# Minibinder variants against a Streptomycetaceae DsbA family protein

Target, a DsbA family protein from Streptomycetaceae: MIEGSLPRLEFWCELQCPDCRTALDDVRALRATYGDALAIELRHFPLEKHKHAYAAAQAAEEAFAQGLGWPYVEALLARVEELDARGEELLLEVAREVGVDAEEVDTALIDGRHTLIVDADQAEGKAIGVTGTPTYVIAGQRLDGGQSQDGLRDRITALIEASKAS

Starting minibinder: SPAEAAKLFTPEVQEIIRKVVEVYNARLRELRAEIEGDPEAMAFFQEHGEGLLTMTIDENLAIALESRRRRTIYAQ

The predicted pose of the binder on its target:
Amino acid sequence: MIEGSLPRLEFWCELQCPDCRTALDDVRALRATYGDALAIELRHFPLEKHKHAYAAAQAAEEAFAQGLGWPYVEALLARVEELDARGEELLLEVAREVGVDAEEVDTALIDGRHTLIVDADQAEGKAIGVTGTPTYVIAGQRLDGGQSQDGLRDRITALIEASKAS
Amino acid sequence: SPAEAAKLFTPEVQEIIRKVVEVYNARLRELRAEIEGDPEAMAFFQEHGEGLLTMTIDENLAIALESRRRRTIYAQ
């Protein structure tokens, strides 16, 4: 349960998931509407069916460590259809594109420095009932993604407003 | 702050993280045993993996908390 006055939206995301690319439109719209009044956190949930999702999550963690995580996630998801065929080559190319140190990303993928963090997110996601991506968690409610932008964004907004009342 | 970061994890979630850390460390020990005779693999493990085996559960929790903070969009 999230404590404090600031509502917190968890965006459970998988970086080889085309629906997560579409979901970024909702994330951007919510950020534009609420600004600093809403905390939006990316949560890792790599799906086992996607060959490169686990590596992509680790690469994103290195980008976050370098302060360029959200630009990296946006650029990678914008090219999500290339990931199956290109794998780690794409992860490094996107890093260079947004100014992330790609040699450090490559090293991080080899040494596994971010594996614990990704595993911990995935384990928590499973424990709270996440079964697919995108999934949103706000005010104790889990909302499965893949719905239309209008319907999903409206439901998230209603939960944000309800959390302010409680 | 450490107090504010601790609010991101309930005791149930902290226990999940603890169990993940224990499994991860056990697998790193198994890996080290499997590569003992391979100098290149052992050098890689010593450079990157062995430090994780010596970290306490509290140190791993602190790294996880900081990672979650970095992934959050709010006033930057």

All structures and binding changes described here were predicted by computer, not measured.

1. The first mutant combined I to R at position 16, in the binder's helix 2, with A to Y at position 64, in helix 4. The starting binder could not be placed reliably on the target, so neither old residue had assignable partners. Predicted binding was essentially unchanged. Adding a charge and an aromatic ring left the placement uncertain, and the start remained the parent sequence.

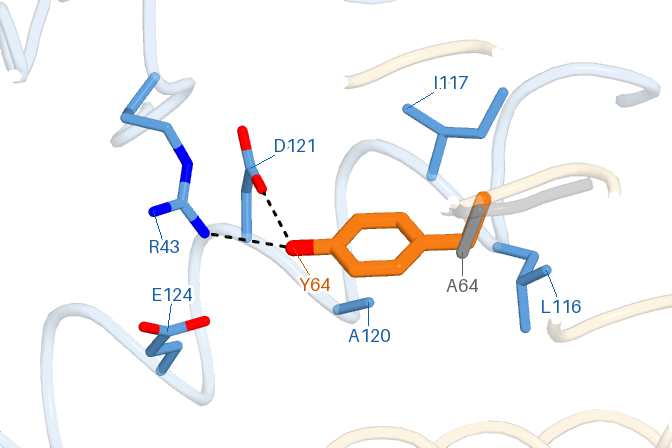
A to Y at binder position 64, with the old side chain gray, the new one orange, and target residues including L116, I117 and A120 blue. Dashes in these pictures mark polar contacts in a single prediction; the text goes by what most predictions agree on, which may be fewer bonds.

2. Next came V to I at position 21 (helix 2) and R to L at position 68 (helix 4), both without established contacts. The pair was expected to hurt and was dropped. Losing a charged side chain may have mattered, but neither replacement was tested alone.

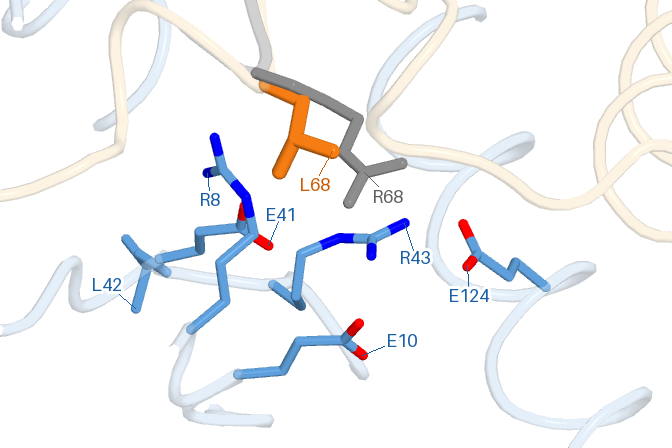
R to L at binder position 68, with target E10, E41, R43 and E124.

3. R to E at position 71 reversed a charge at the end of helix 4, where the arginine's partners were undefined. Predicted binding was reduced. The target is rich in acidic residues, so an added carboxylate might have been repelled, although there was no dependable model of the complex to confirm it.

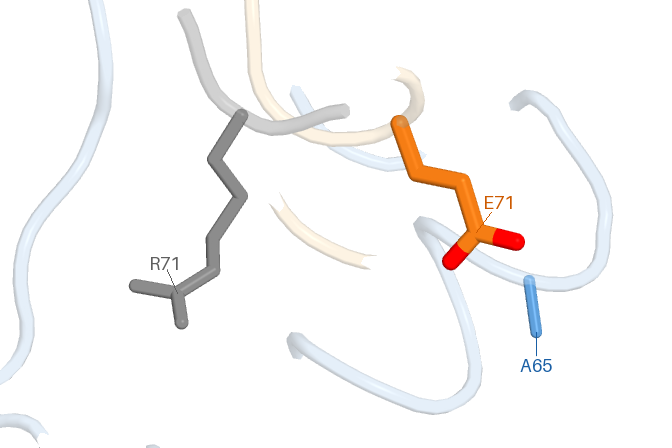
R to E at binder position 71 near target A65, with the parent overlaid on the mutant's pose.

4. Two side chains with no assignable contacts were shortened, V to A at position 20 (helix 2) and R to A at position 71. This was expected to hurt binding. The mutant's placement was also uncertain, and the cost could have come from either site.

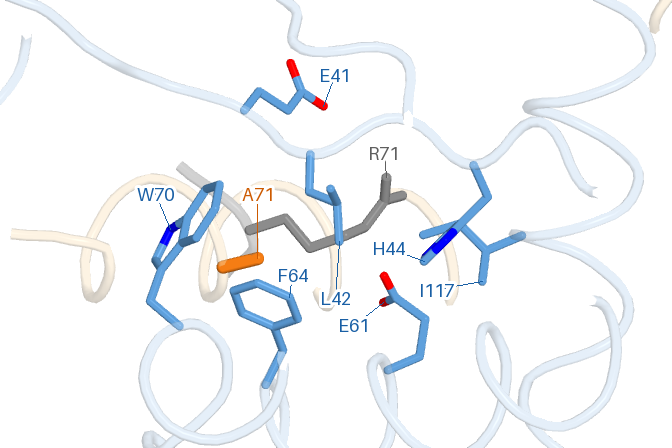
R to A at binder position 71, with target L42, H44, E61 and F64.

5. N to M at position 60 and R to W at position 71 made helix 4 more hydrophobic at two sites whose partners were unresolved. Predicted binding fell. The extra nonpolar surface produced no well-defined interface.

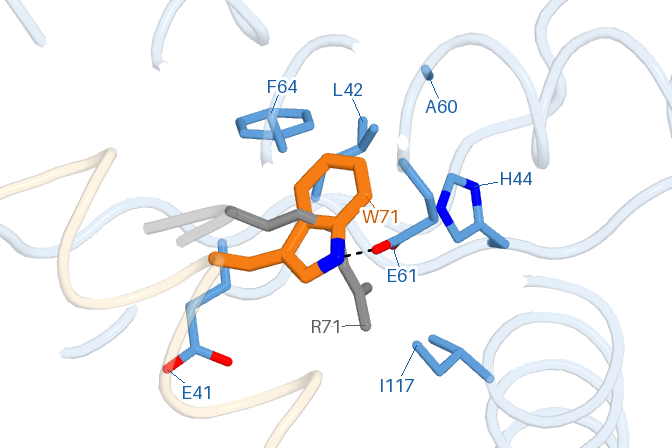
R to W at binder position 71, with target H44, E61, F64 and I117.

6. In the binder's C-terminal loop, Y to H at position 74 exchanged a ring of unknown contacts for a smaller, more polar one. It made no appreciable difference to predicted binding. The docking stayed ambiguous, and the tyrosine was retained.

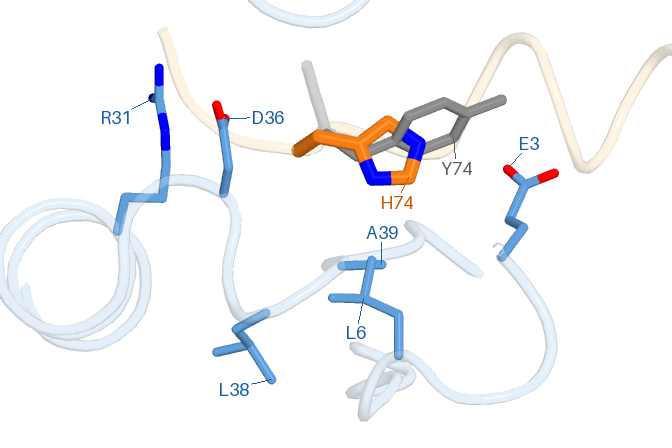
Y to H at binder position 74, with target L6, D36 and A39.

7. This mutant carried V to K at position 13 (helix 2) and H to K at position 48 (helix 3), neither of which had been located against the target. Predicted binding stayed about level, and neither lysine was kept. Extra positive charge at these sites was apparently not enough to engage the acidic target.

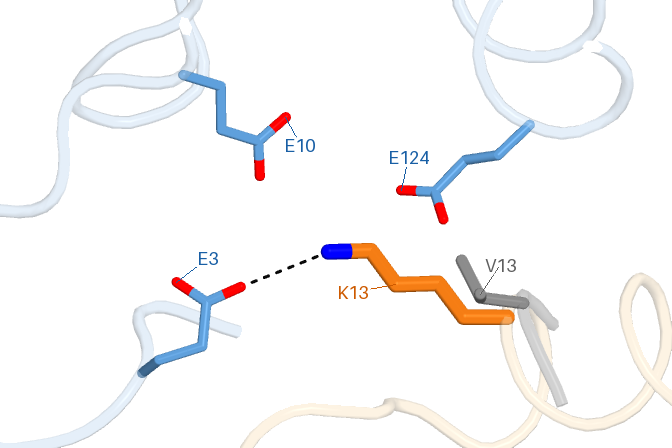
V to K at binder position 13, with target E3, E10 and E124.

8. I to M at position 63 was paired with R to W at position 71, both in helix 4 and without defined partners. The combination was expected to hurt. It gave no trustworthy contacts, though the tryptophan replacement shared with mutant 5 was a plausible cause.

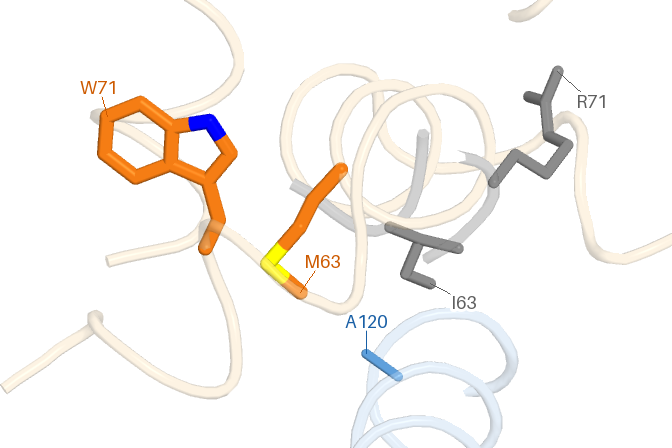
R to W at binder position 71 and I to M at position 63, with target A120 and the parent overlaid on the mutant's pose.

9. Another mutant changed only R to Y at position 71, whose contacts were still unknown. Predicted binding was reduced, leaving the parent sequence as it was. Every mutant with E, A, W or Y here had fared worse, E and Y as single replacements, which suggested that the arginine itself supplied something useful.

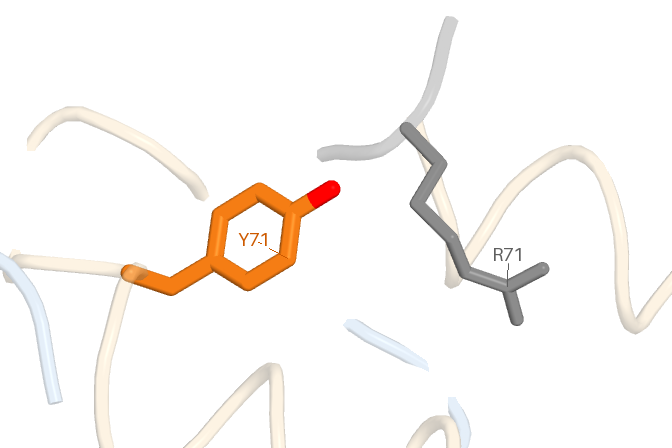
R to Y at binder position 71, with the parent overlaid on the mutant's pose and no target residue near enough to draw.

10. Helix 2 received V to Q at position 13 and Y to Q at position 24, where neither old residue had assignable contacts. Predicted binding was greatly improved, and this became the parent sequence. The binder now took a defined position, with its Q13 hydrogen bonded to target E124 and its Q24 to target T115. Flexible amides probably suited these polar sites at either end of a target helical stretch. Removing the bulky tyrosine may also have helped, but the two replacements' contributions could not be separated.

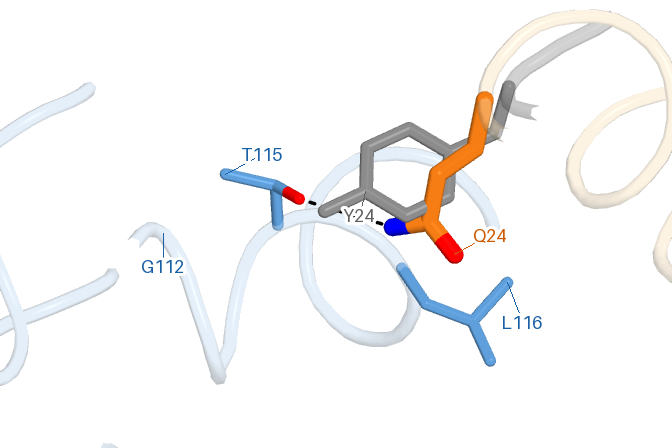
Y to Q at binder position 24, with target G112, T115 and L116.

11. V to A at position 20 was combined with R to K at position 70 (helix 4). The valine had rested against target L116 and D119, and the arginine against target F64 and A65. Predicted binding dropped sharply. Binder A20 kept no consistent contact, and K70 only grazed the arginine's partners. Binder F9 reached target R8, but Q13 lost its hydrogen bond to target E124, and I16 came away from target A123 and E124. Both replacements trimmed side chains that had been packing, which probably loosened the fit beyond their own sites.

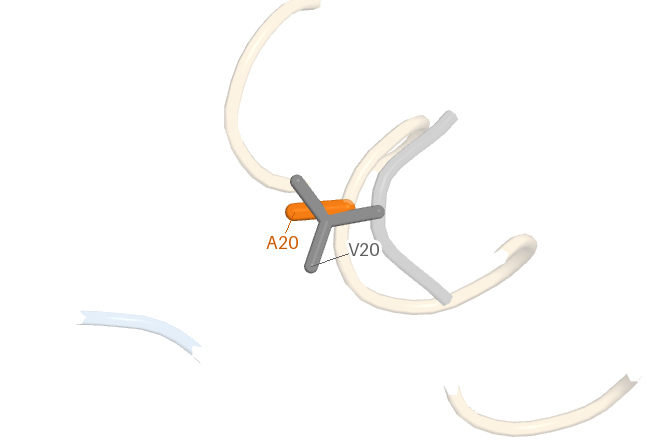
V to A at binder position 20, with the parent overlaid on the mutant's pose and no target residue within drawing range.

12. The next pair was A to V at position 64 and Y to P at position 74. The alanine had just brushed target I117, while the tyrosine had lain against target L6 and A39. Together they were expected to help, and both were carried forward. Binder V64 packed against target L116, I63 reached target I117, and P74 met target D36. In exchange, binder R71 lost a backbone hydrogen bond to target W70, and T72 and A75 left target A39 and D36, respectively. Valine plausibly filled out the hydrophobic contact, while proline may have stiffened the tail; either could account for the gain.

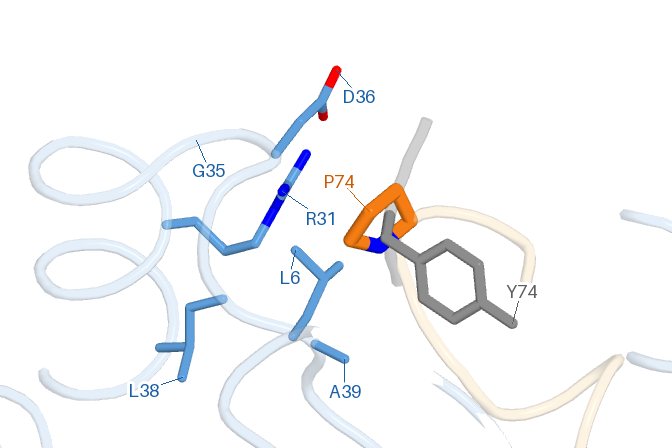
Y to P at binder position 74, with target L6, D36 and A39.

13. Q to L at position 24 replaced the amide that had hydrogen bonded to target T115. Predicted binding was strongly reduced. The leucine settled against target L116, D119 and A120. Binder V20 left target L116 and D119 for A120, which binder V64 also reached, and I16 lost target A123, although R71 regained its bond to target W70. The branched leucine seemed to have taken over the site of binder V20 and shifted the packing of helix 2.

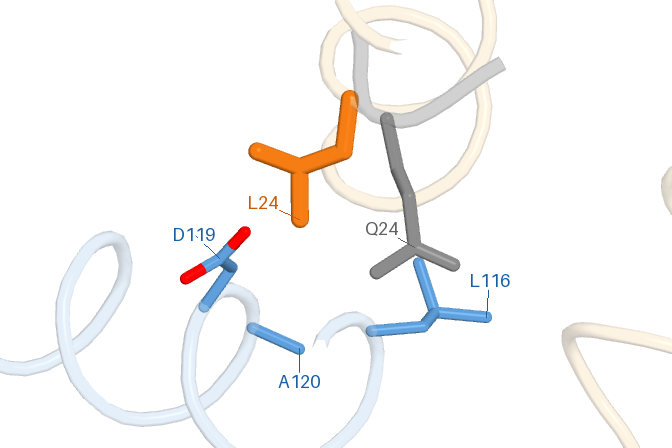
Q to L at binder position 24, with target L116, D119 and A120 and the parent overlaid on the mutant's pose.

14. L to D at position 8 (helix 1) came with R to Y at position 69 (helix 4). Both old residues had touched target E3, the leucine through packing and the arginine through a salt bridge. The mutant was expected to hurt binding badly, and it could no longer be docked with confidence. Removing a positive partner of target E3 while placing a negative charge nearby probably made that patch repulsive.

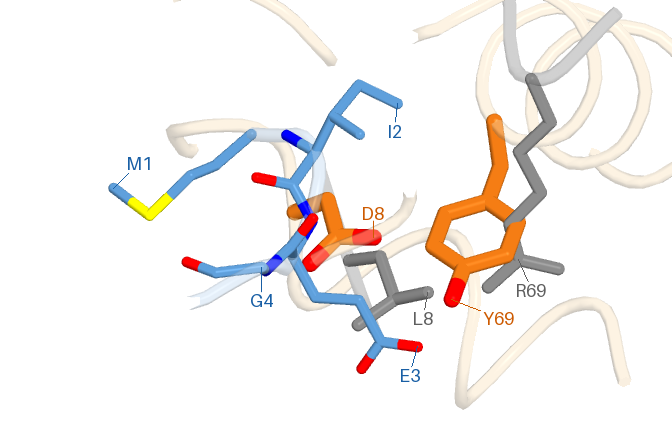
L to D at binder position 8 and R to Y at position 69, overlaid on the parent's pose beside target M1, I2, E3 and G4.

15. G to M at position 49 added a side chain in helix 3, where glycine had made no lasting contact with the target. Predicted binding improved, and the methionine joined the parent sequence. It lay against target D111. Farther off, binder L65 and R68 picked up target M1, while R68 left target I2 and I63 left target I117. Added contact surface was a likely reason, perhaps aided by methionine's greater preference for a helix.

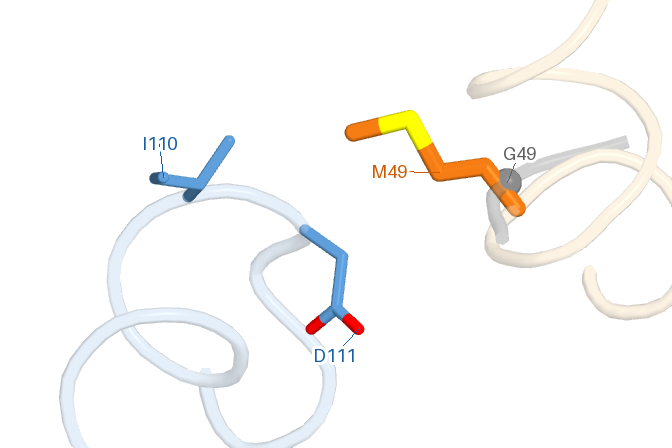
G to M at binder position 49, with target I110 and D111.

16. I to W at position 17 (helix 2) accompanied F to Y at position 44 (helix 3). The isoleucine had lightly touched target L116 and A120, and the phenylalanine had packed against target I110 and D111. A large reduction in predicted binding followed. Binder W17 covered target L116, I117 and A120 and hydrogen bonded to target E124, while Y44 packed against and bonded to target D111. Binder V20 and T72 also gained packing. However, hydrogen bonds were lost from binder Q13 to the target M1 backbone, from Q24 to target T115, and from H48 to target D111. The larger side chains apparently made their contacts at the expense of a better existing arrangement.

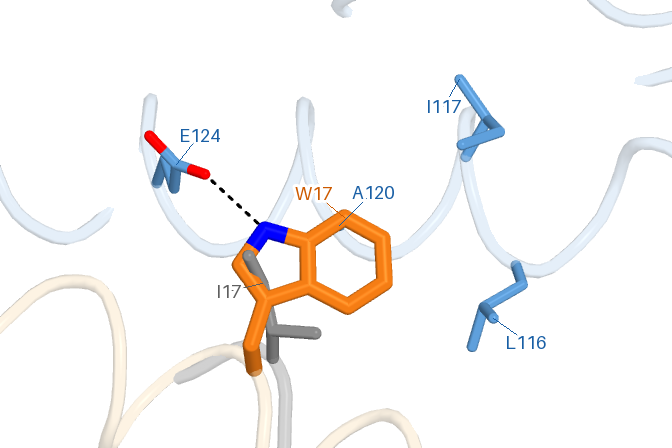
I to W at binder position 17, with target L116, I117, A120 and E124.

17. Q to M at position 24 exchanged the hydrogen bonding partner of target T115 for a nonpolar chain of similar length. Predicted binding was about the same, so glutamine stayed. The methionine packed against target L116 instead. Loss of the hydrogen bond alone was therefore unlikely to explain mutant 13. Shape offered a better account, since glutamine and methionine are both slender and flexible, unlike leucine or the original tyrosine.

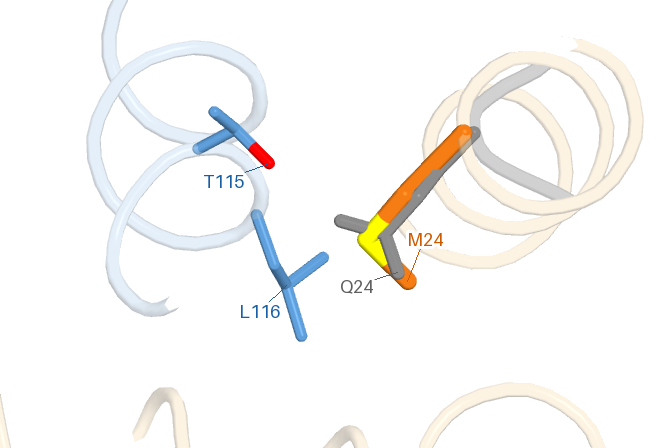
Q to M at binder position 24, with target T115 and L116.

The best design overall was mutant 15, which differed from the start by Q13, Q24, M49, V64 and P74. It had a confidently modelled interface and greatly improved predicted binding.

Final sequence: SPAEAAKLFTPEQQEIIRKVVEVQNARLRELRAEIEGDPEAMAFFQEHMEGLLTMTIDENLAIVLESRRRRTIPAQ

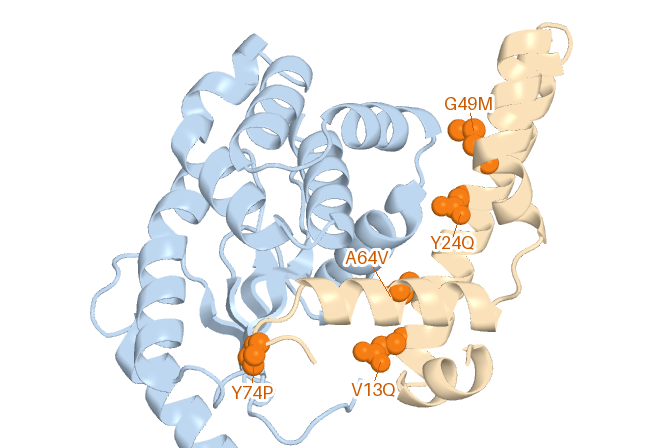
The final complex, with the target pale blue, the binder pale orange, and side chains that differ from the start as orange spheres.

The predictions favored a binder that covered the target's helical stretch from T115 to E124 with modest hydrophobic side chains flanked by polar ones. Binder I16, V20 and V64 supplied the packing, Q13 and Q24 made hydrogen bonds, and R27 paired with target D119. Position 24 accepted glutamine or methionine. Nearby, binder F44, H48 and M49 gathered around target D111, with methionine preferred over glycine at position 49.

They also favored arginines on helix 4, facing the target's acidic groups. In the final model, binder R68 formed salt bridges with target E10, E41 and E124, R69 paired with target E3, and R70 lay against target F64 and A65. Binder R71 bridged target E61 and D121 while packing against target L42, H44 and F64, a combination of charge and reach that may explain why no replacement there matched it. Backbone hydrogen bonds from binder R71 and I73 to target L42 and I40 tied the tail to a target strand.

The predictions argued most directly against replacing binder R71 or putting leucine at position 24. On the less specific evidence of paired replacements, they also disfavored removing R68 or R69, adding an acid at position 8, trimming positions 20 and 70, and enlarging positions 17 and 44.